# Nanobody variants against a GYD domain-containing protein

The target is a GYD domain-containing protein from Alphaproteobacteria: MATANYWLSFMVATERSAAKGVESLRRQSIYAAVQVFDSGYWDETTSFILFEADDDIDVVGKAVVAGLDSDLDLLILRKVSSASARYWGKVTQPTSLGGYVANIARLR

The starting nanobody, numbered sequentially rather than by an antibody scheme, is: QLQLVESGGGLVQAGGSMRLSCAASGSIDYYLMGWHRQAPGKQRELVAAIFAQVASYDDSVKGRFTISRDNTKNTVYLQMNSLKVEDTAVYYCARWEWRAPNNKYWGQGTQVTVSS

Folding the sequences together gives this model.
Amino acid sequence: MATANYWLSFMVATERSAAKGVESLRRQSIYAAVQVFDSGYWDETTSFILFEADDDIDVVGKAVVAGLDSDLDLLILRKVSSASARYWGKVTQPTSLGGYVANIARLR
Amino acid sequence: QLQLVESGGGLVQAGGSMRLSCAASGSIDYYLMGWHRQAPGKQRELVAAIFAQVASYDDSVKGRFTISRDNTKNTVYLQMNSLKVEDTAVYYCARWEWRAPNNKYWGQGTQVTVSS
């Protein structure tokens, strides 16, 4: 199985989501998703995780956002070794983001 | 309090198949769920884990075992094919509660015995 190294950064809003629950549960779901790929991830800064996962960034992306609410939360995901990146959720300046991160696209 | 109840264990011939179920008393939506096993004299080991549509497996069971979930029934399954005597163990269902892997709700376990 091909794998790659990634980082992700996120913001989980303090508001409760009717569909996805309270902030702590939505935040925990990001770590649950990472742990299905990698038990040894690095997260010594806040809201930032380095980890290894499946080489397919869209498979990884769908997993890490599955417990989040696109109206409240946001997440950026990038392969360390390639120019593939995705953004998702309540991102208000996507063109500006694209100016800094090559080949970033909205996660469908 | 969340309760996890395993079922489906028993005696099976080597090369055979068995399906384990884990019924949860509460929601498993957007939780990491998994199966562990403990053979006599061994430490409990992770067998498979599932989150959303993504699963991971211990190398010893890859290609033989499939974990799946039905969120509408709050149930997790483990389909075990091509069973070996080495798969003999008590199988435990778990739901992770924290990003640290040490905090889990556990079921009481179901015995799987594979005879040659």
């Amino acid at each position: 199985m091909a794998t790659a190294n990634y980082w992700l950064s996120f913001m989980v809003a303090t508001e409760r989501s009717a569909a996805k629950g309270v902030e702590s549960l939505r935040r925990q779901s990001i770590y649950a998703a990472v742990q299905v790929f990698d038990s040894g991830y690095w997260d010594e800064t806040t809201s930032f995780i380095l980890f290894e996962a499946d080489d397919d960034i869209d498979v990884v992306g769908k997993a890490v956002v599955a417990g989040l609410d696109s109206d409240l939360d946001l997440l950026i995901l990038r392969k360390v070794s390639s120019a593939s990146a995705r953004y998702w959720g309540k991102v208000t300046q996507p063109t500006s983001l694209g100016g800094y991160v090559a080949n970033i696209a909205r996660l469908r | 309090q969340l309760q996890l109840v395993e079922s489906g264990g028993g005696l099976v011939q080597a090369g055979g198949s068995m399906r384990l179920s884990c019924a949860a008393s509460g929601s498993i939506d957007y939780y990491l769920m998994g199966w562990h096993r403990q053979a006599p004299g061994k430490q409990r080991e992770l067998v498979a884990a599932i989150f959303a549509q993504v699963a991971s497996y211990d190398d010893s069971v890859k290609g033989r075992f499939t974990i799946s979930r039905d969120n509408t029934k709050n149930t997790v399954y483990l389909q075990m094919n091509s069973l070996k005597v080495e798969d003999t163990a008590v199988y435990y269902c778990a739901r992770w509660e924290w990003r640290a892997p040490n905090n889990k709700y556990w079921g009481q376990g179901t015995q799987v015995t594979v005879s040659s």

All structures and mutation effects described here come from computational predictions, not measurements.

Trial 1. Problem: What is the predicted impact of A49S, in CDR2, on binding strength? Solution: Predicted binding strength decreases sharply, so the starting sequence remains the working design. Binder A49 only grazes target V36, and with serine the nanobody cannot be placed reliably. A hydroxyl may be unwelcome beside a hydrophobic side chain, but so light a contact does not explain so large a loss.

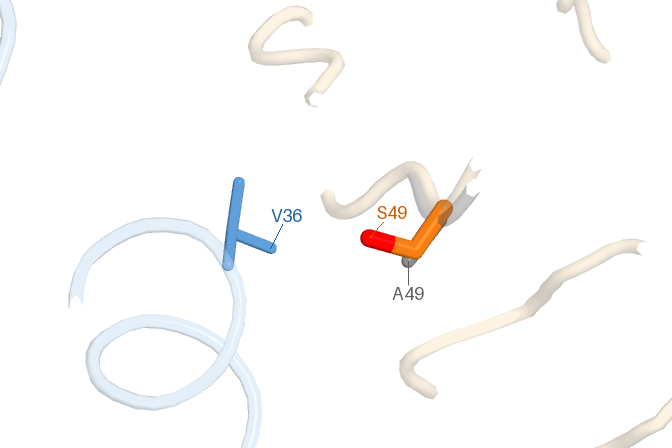
A49S beside target V36, with the old side chain in gray, the new one in orange and the target in blue. Here and below, any dashes link polar atoms that lie close in one sampled model; the text counts only contacts that most of the models share.

Trial 2. Problem: Should L32V, in CDR1, go into the working design? Solution: No; it is predicted to undermine binding severely. Binder L32 rests against A32, Q35 and V36 on a target helix, whereas the valine variant has no dependable bound model. Valine is hydrophobic too, but it is shorter and branches nearer the backbone, so it may fail to reach this surface.

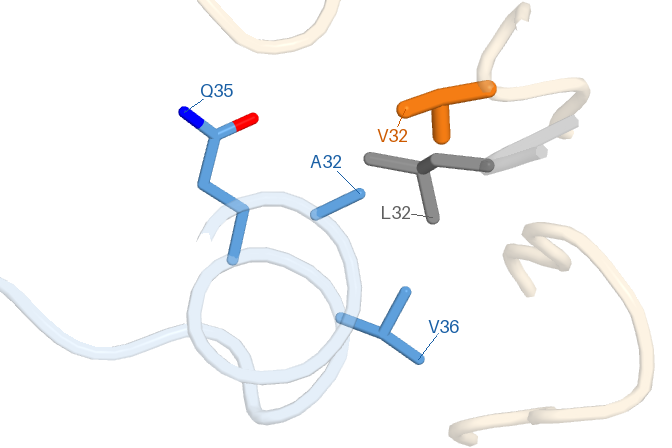
L32V with target A32, Q35 and V36.

Trial 3. Problem: Is it correct to say that F51Y, in CDR2, outperforms the working design in predicted binding? Solution: Incorrect; it underperforms. Binder F51 lies against target S29, A32, A33 and V36, and the tyrosine variant's placement is uncertain. Its extra hydroxyl may crowd this largely nonpolar patch, or lose contact with water without finding a hydrogen-bond partner.

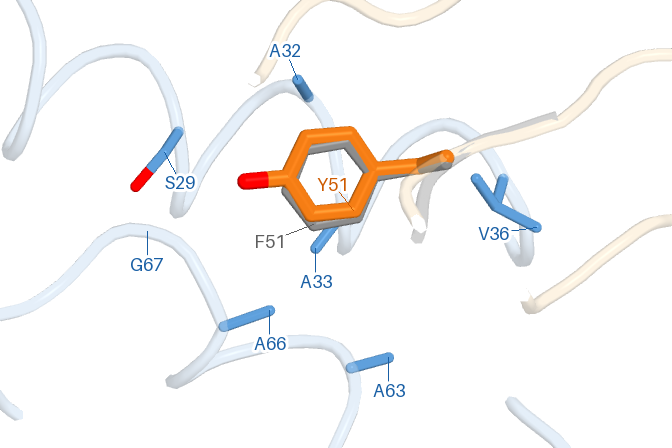
F51Y among target residues including S29, A32, A33 and V36.

Trial 4. Problem: Does L32Y confer improved recognition of the target? Solution: No, predicted recognition worsens greatly. Leucine's fit against target A32, Q35 and V36 gives way to a complex that cannot be modelled with confidence. A rigid aromatic ring plausibly needs more room than the helix face offers.

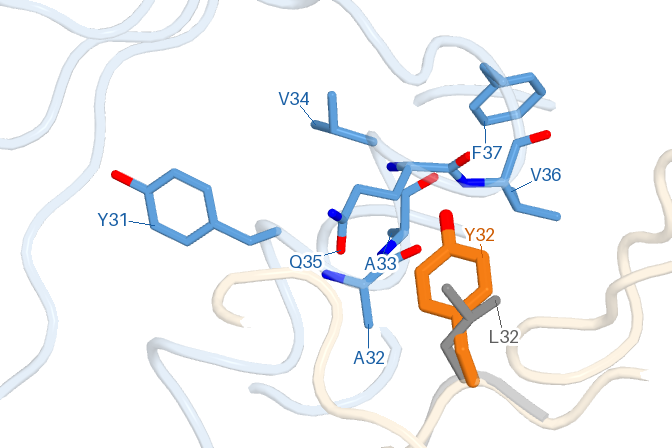
L32Y laid onto the working design's pose, with target residues Y31 through F37.

Trial 5. Problem: How does V54M, in CDR2, affect binding strength? Solution: Computed binding strength decreases. Binder V54 touches the hydrophobic target pair V36 and F37, and no trustworthy arrangement emerges with methionine. Both side chains are nonpolar, so the preference may be for valine's compact shape over a long, flexible one.

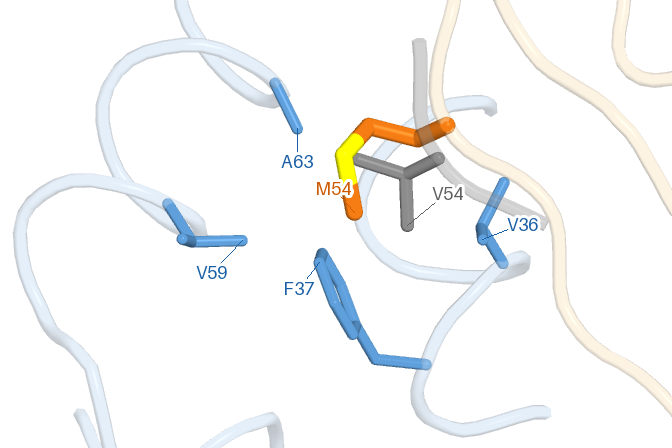
V54M with target V36, F37, V59 and A63.

Trial 6. Problem: Should A100D, in CDR3, be carried forward? Solution: Yes; it is predicted to boost binding, and it joins the working design. Binder A100 has no consistent contact with the target, and D100 merely brushes target Q35. These contacts do not account for the gain; an effect on loop shape or charge is possible.

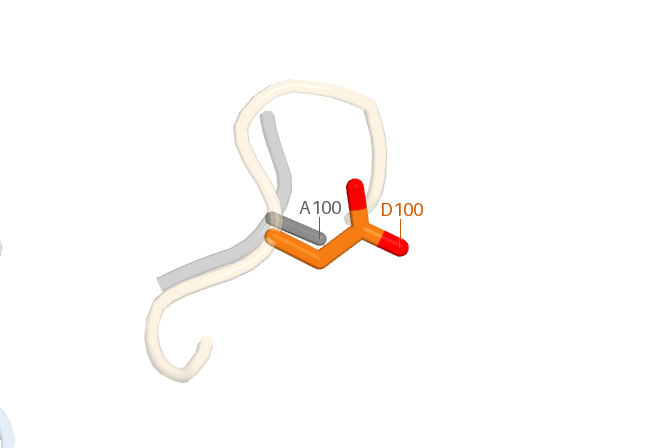
A100D, with no target residue near enough to be drawn.

Trial 7. Problem: Is it correct that S56K, in CDR2, outperforms the working design? Solution: Correct; its predicted binding is stronger, and it is kept alongside A100D. Binder S56 hydrogen-bonds to the backbone of target V36. Lysine instead lies along target V36 and F37 and forms salt bridges with target D54 and D55, probably because it combines a hydrocarbon stem with a positive tip. Elsewhere, binder F51 gains contact with target A63, while binder W98 loses target S24 and binder R99 loses its backbone hydrogen bond to target Q35.

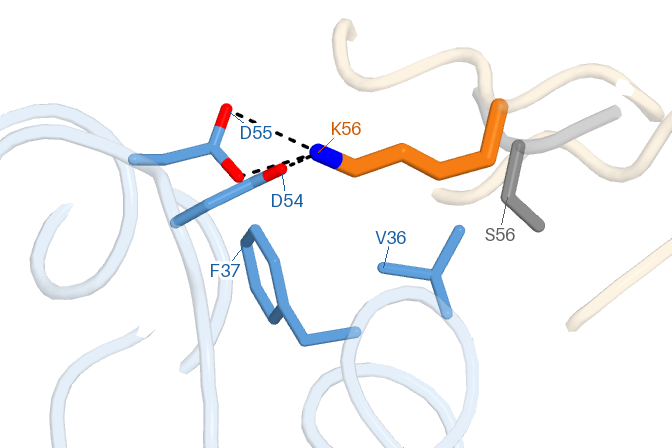
S56K with target V36, F37, D54 and D55.

Trial 8. Problem: Does F51T improve recognition of the target? Solution: No, modelled recognition becomes much worse. Binder F51 now spans target S29, A32, A33, V36 and A63, while the threonine variant finds no convincing position. A small, polar side chain probably leaves much of that patch uncovered.

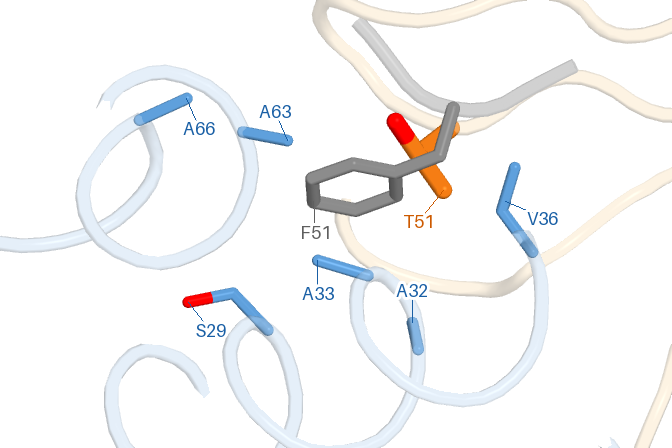
F51T with target S29, A32, A33, V36, A63 and A66.

Trial 9. Problem: What does F51H do to binding strength? Solution: Predicted strength falls steeply. Histidine retains target A32, A33 and V36 but loses S29 and A63, and binder Y31 parts from target L25. A ring alone appears insufficient: histidine is smaller and more polar than phenylalanine, and likely a poorer partner for alanine and valine.

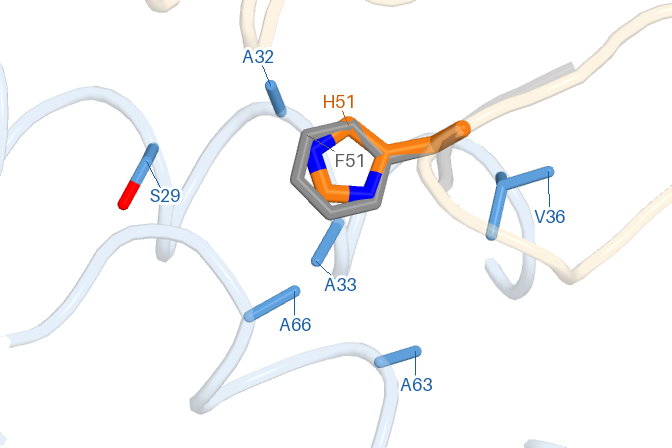
F51H with target S29, A32, A33, V36, A63 and A66.

Trial 10. Problem: Should Y30E, in CDR1, enter the working design? Solution: No; it is expected to weaken binding greatly. Binder Y30 leans on target K20, A66 and G67. Glutamate leaves these for target L25 and a backbone hydrogen bond to target Q28. Despite its negative charge, it forms no salt bridge with K20, and it may be too polar to replace the ring.

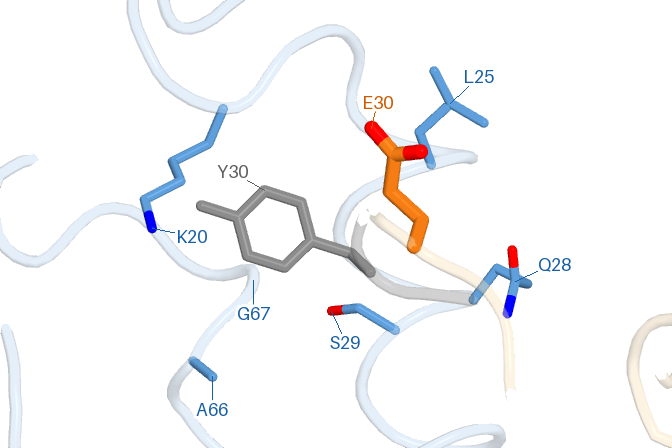
Y30E with target K20, L25, Q28, S29, A66 and G67.

Trial 11. Problem: Is it correct that L32F surpasses the working design in predicted binding? Solution: Incorrect; it falls far behind. Leucine sits against target A32, Q35 and V36, but phenylalanine yields no reliable complex. Since tyrosine behaves similarly, the likely obstacle is the ring's bulk or shape rather than a hydroxyl.

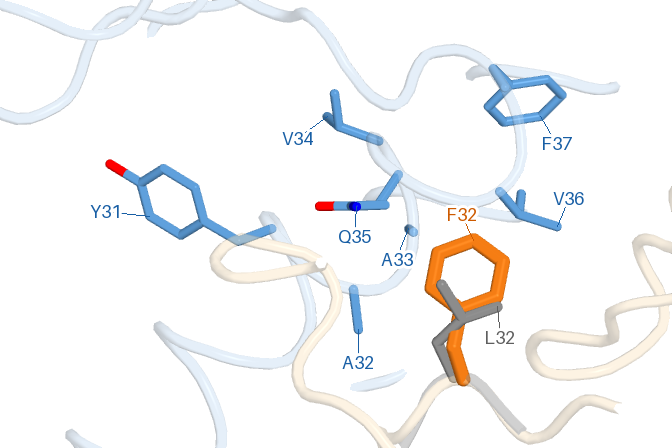
L32F laid onto the working design's pose, with target residues Y31 through F37.

Trial 12. Problem: Does Y30N give better recognition of the target? Solution: No, predicted recognition worsens. Asparagine trades tyrosine's contacts with target K20, A66 and G67 for contact with S29 and a backbone hydrogen bond to Q28. Binder F51 also loses target A63. As with glutamate, a smaller polar side chain seems a poor substitute for a broad packing surface.

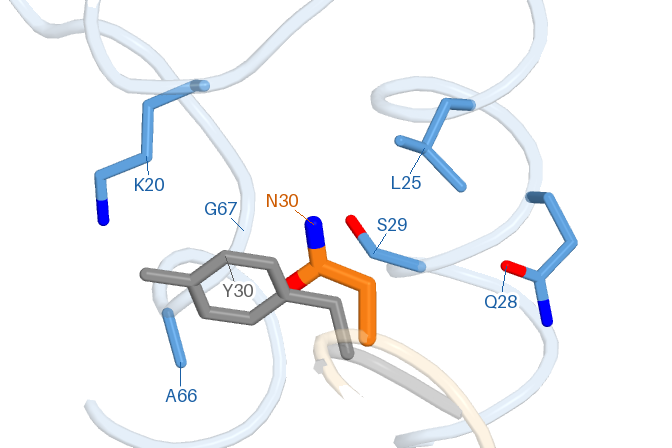
Y30N with target K20, L25, Q28, S29, A66 and G67.

Trial 13. Problem: What is the impact of L32M on binding strength? Solution: Modelled strength drops sharply. The variant's placement is too uncertain to say what replaces leucine's contacts with target A32, Q35 and V36. Methionine resembles leucine in size and hydrophobicity, so together with the valine and aromatic variants, it suggests that leucine's particular branched shape matters.

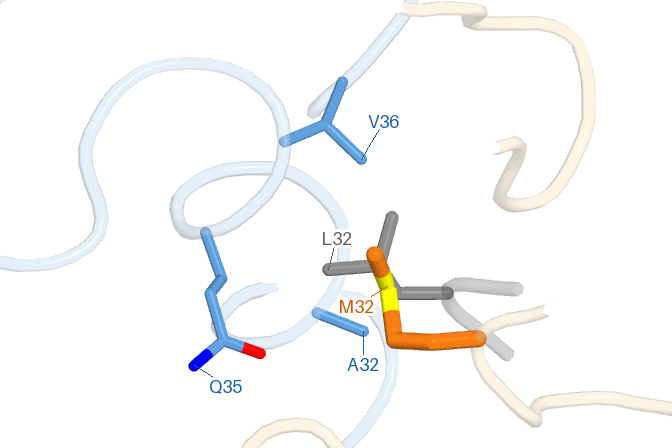
L32M with target A32, Q35 and V36.

Trial 14. Problem: Should Y30M be adopted? Solution: Optional; predicted binding is about the same, and the working design keeps Y30. Methionine preserves contact with target K20 and G67, gives up A66 and adds L25 and S29, while binder F51 loses target A63. Unlike glutamate or asparagine, a long nonpolar chain apparently can stand in for the ring.

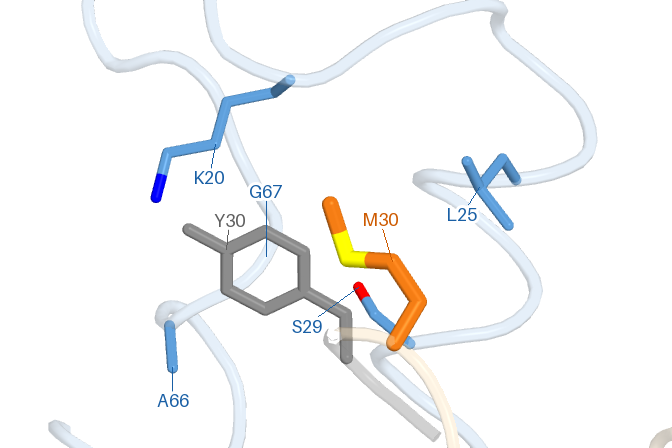
Y30M with target K20, L25, S29, A66 and G67.

Trial 15. Problem: Is it correct to say that F51M outperforms the working design? Solution: Incorrect; it is predicted to bind less well. Methionine still meets target S29, A32, A33 and V36, but misses A63. The loss is milder than with threonine or histidine, suggesting that this patch rewards hydrophobic bulk and is best covered by phenylalanine's flat ring.

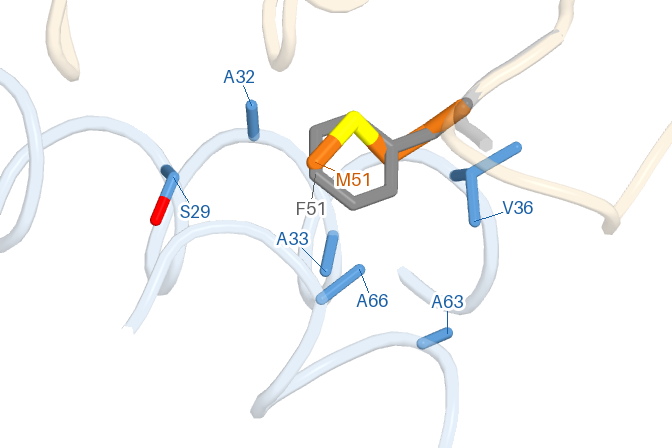
F51M with target S29, A32, A33, V36, A63 and A66.

Trial 16. Problem: Does K56I confer improved recognition? Solution: No, computed recognition is far poorer. Binder K56 engages target V36, F37, D54 and D55, whereas the isoleucine variant has no well-defined placement. Isoleucine could suit the hydrophobic pair, but its side chain can make neither lysine's salt bridges nor serine's hydrogen bond, which may explain the loss.

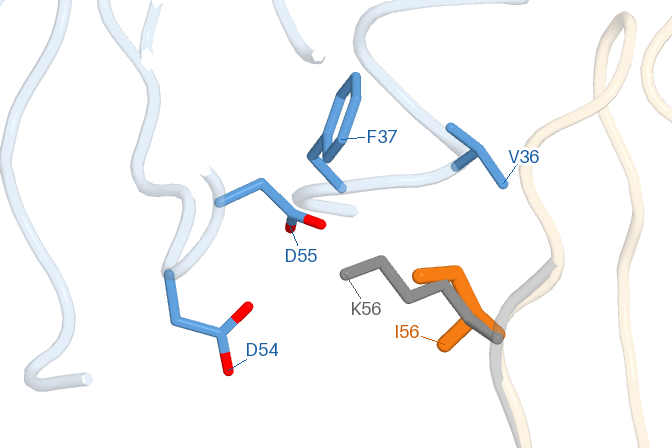
K56I laid onto the working design's pose, with target V36, F37, D54 and D55.

Trial 17. Problem: How does Y31F, in the binder's CDR1, affect binding strength? Solution: Predicted strength is essentially unaffected, and tyrosine stays. Phenylalanine keeps the contact with target L25 and adds Q28. Neighboring binder Y30 shifts from target A66 and G67 to L25 and S29, and hydrogen-bonds to the backbone of K20; binder F51 loses target A63. These exchanges may cancel, and the hydroxyl at binder position 31 seems dispensable.

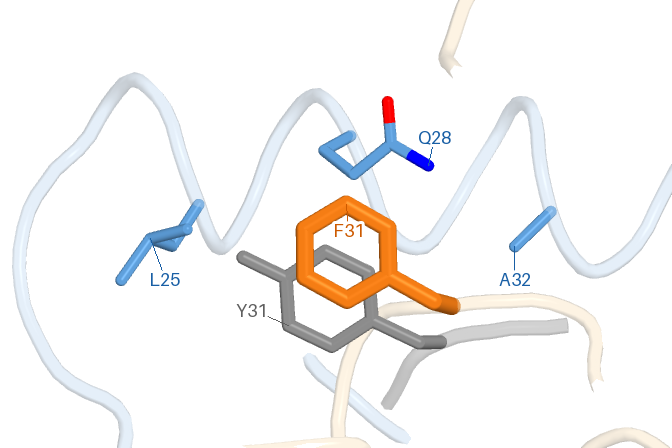
Binder Y31F with target L25, Q28 and A32.

Trial 18. Problem: Should W98G, in CDR3, go into the working design? Solution: Yes; it is predicted to strengthen binding, and it is kept. Binder W98 rests against target Q28. Glycine gives that up but makes a backbone hydrogen bond to target Q35, and binder R99 gains a hydrogen bond to the backbone of target D43. Less bulk and more backbone freedom may let the loop settle against these polar partners.

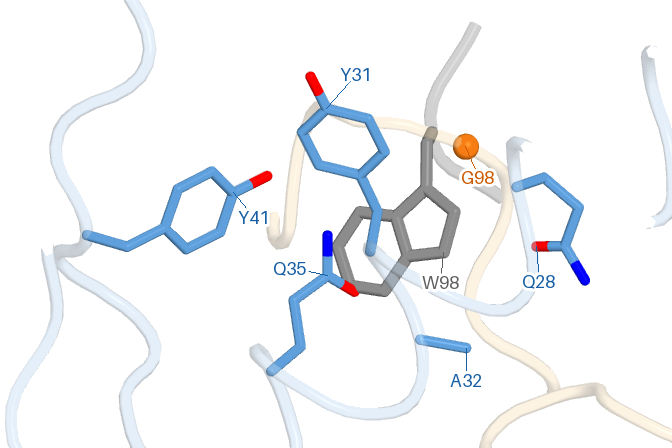
W98G with target Q28, Y31, A32, Q35 and Y41.

Trial 19. Problem: Is it correct that binder Y31H outperforms the working design? Solution: Incorrect; predicted performance is on par, so tyrosine remains. Binder Y31 now lies against target L25 and Q28, while histidine only skims those residues and target A32. That looser contact costs nothing evident, suggesting that this side chain contributes little.

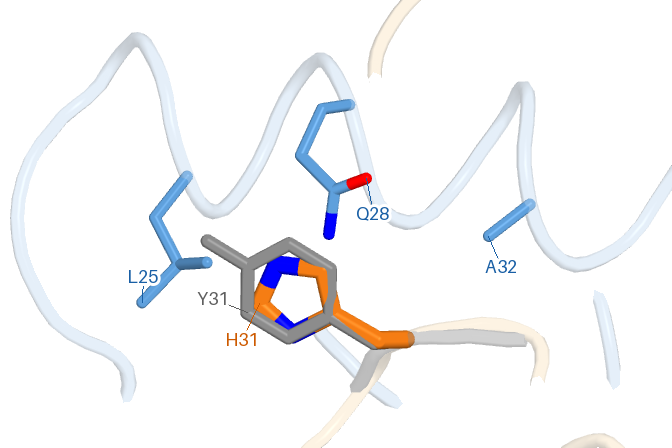
Binder Y31H with target L25, Q28 and A32.

The best design of the series carries S56K, W98G and A100D, has a confidently modelled interface and ranks far above the start in predicted binding: QLQLVESGGGLVQAGGSMRLSCAASGSIDYYLMGWHRQAPGKQRELVAAIFAQVAKYDDSVKGRFTISRDNTKNTVYLQMNSLKVEDTAVYYCARWEGRDPNNKYWGQGTQVTVSS

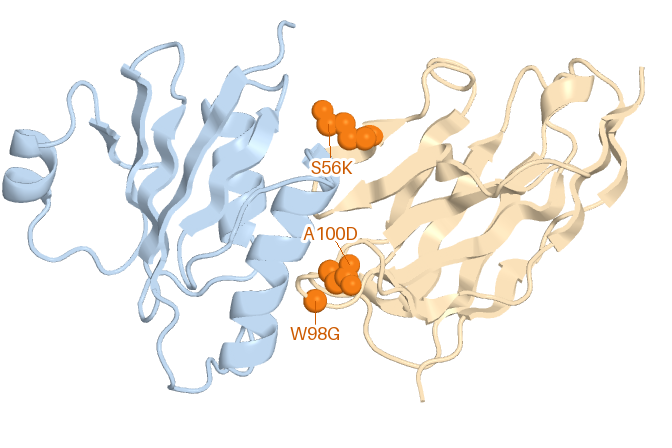
The whole final complex, with the target in pale blue, the binder in pale orange and the side chains that differ from the start as orange spheres.

What does this target want from a binder? The predictions favor closely fitted hydrophobic side chains over the helix face around target A32, A33 and V36. At binder position 32, leucine far outranks the shorter, unbranched and aromatic alternatives tried. At position 51 the preference is phenylalanine: tyrosine and methionine do worse, and histidine and threonine much worse. Nearby, binder A49 and V54 are best left alone, although each is compared with only one replacement.

Around that center, the predictions favor lysine at binder position 56, where it crosses target V36 and F37 to reach the acidic D54 and D55; serine offers less, and isoleucine is one to avoid. Binder position 30 suits tyrosine or methionine, which reach target K20 and G67, rather than glutamate or asparagine. Binder position 31 is more forgiving, accepting tyrosine, phenylalanine or histidine.

In CDR3, the predictions favor glycine over tryptophan at position 98, with its backbone bonded to target Q35. In that arrangement binder R99, itself never varied, lies against target Y31, makes backbone hydrogen bonds to target Q35 and Y41, and forms a salt bridge with target D43. Aspartate is favored over alanine at binder position 100, for reasons the contacts leave open.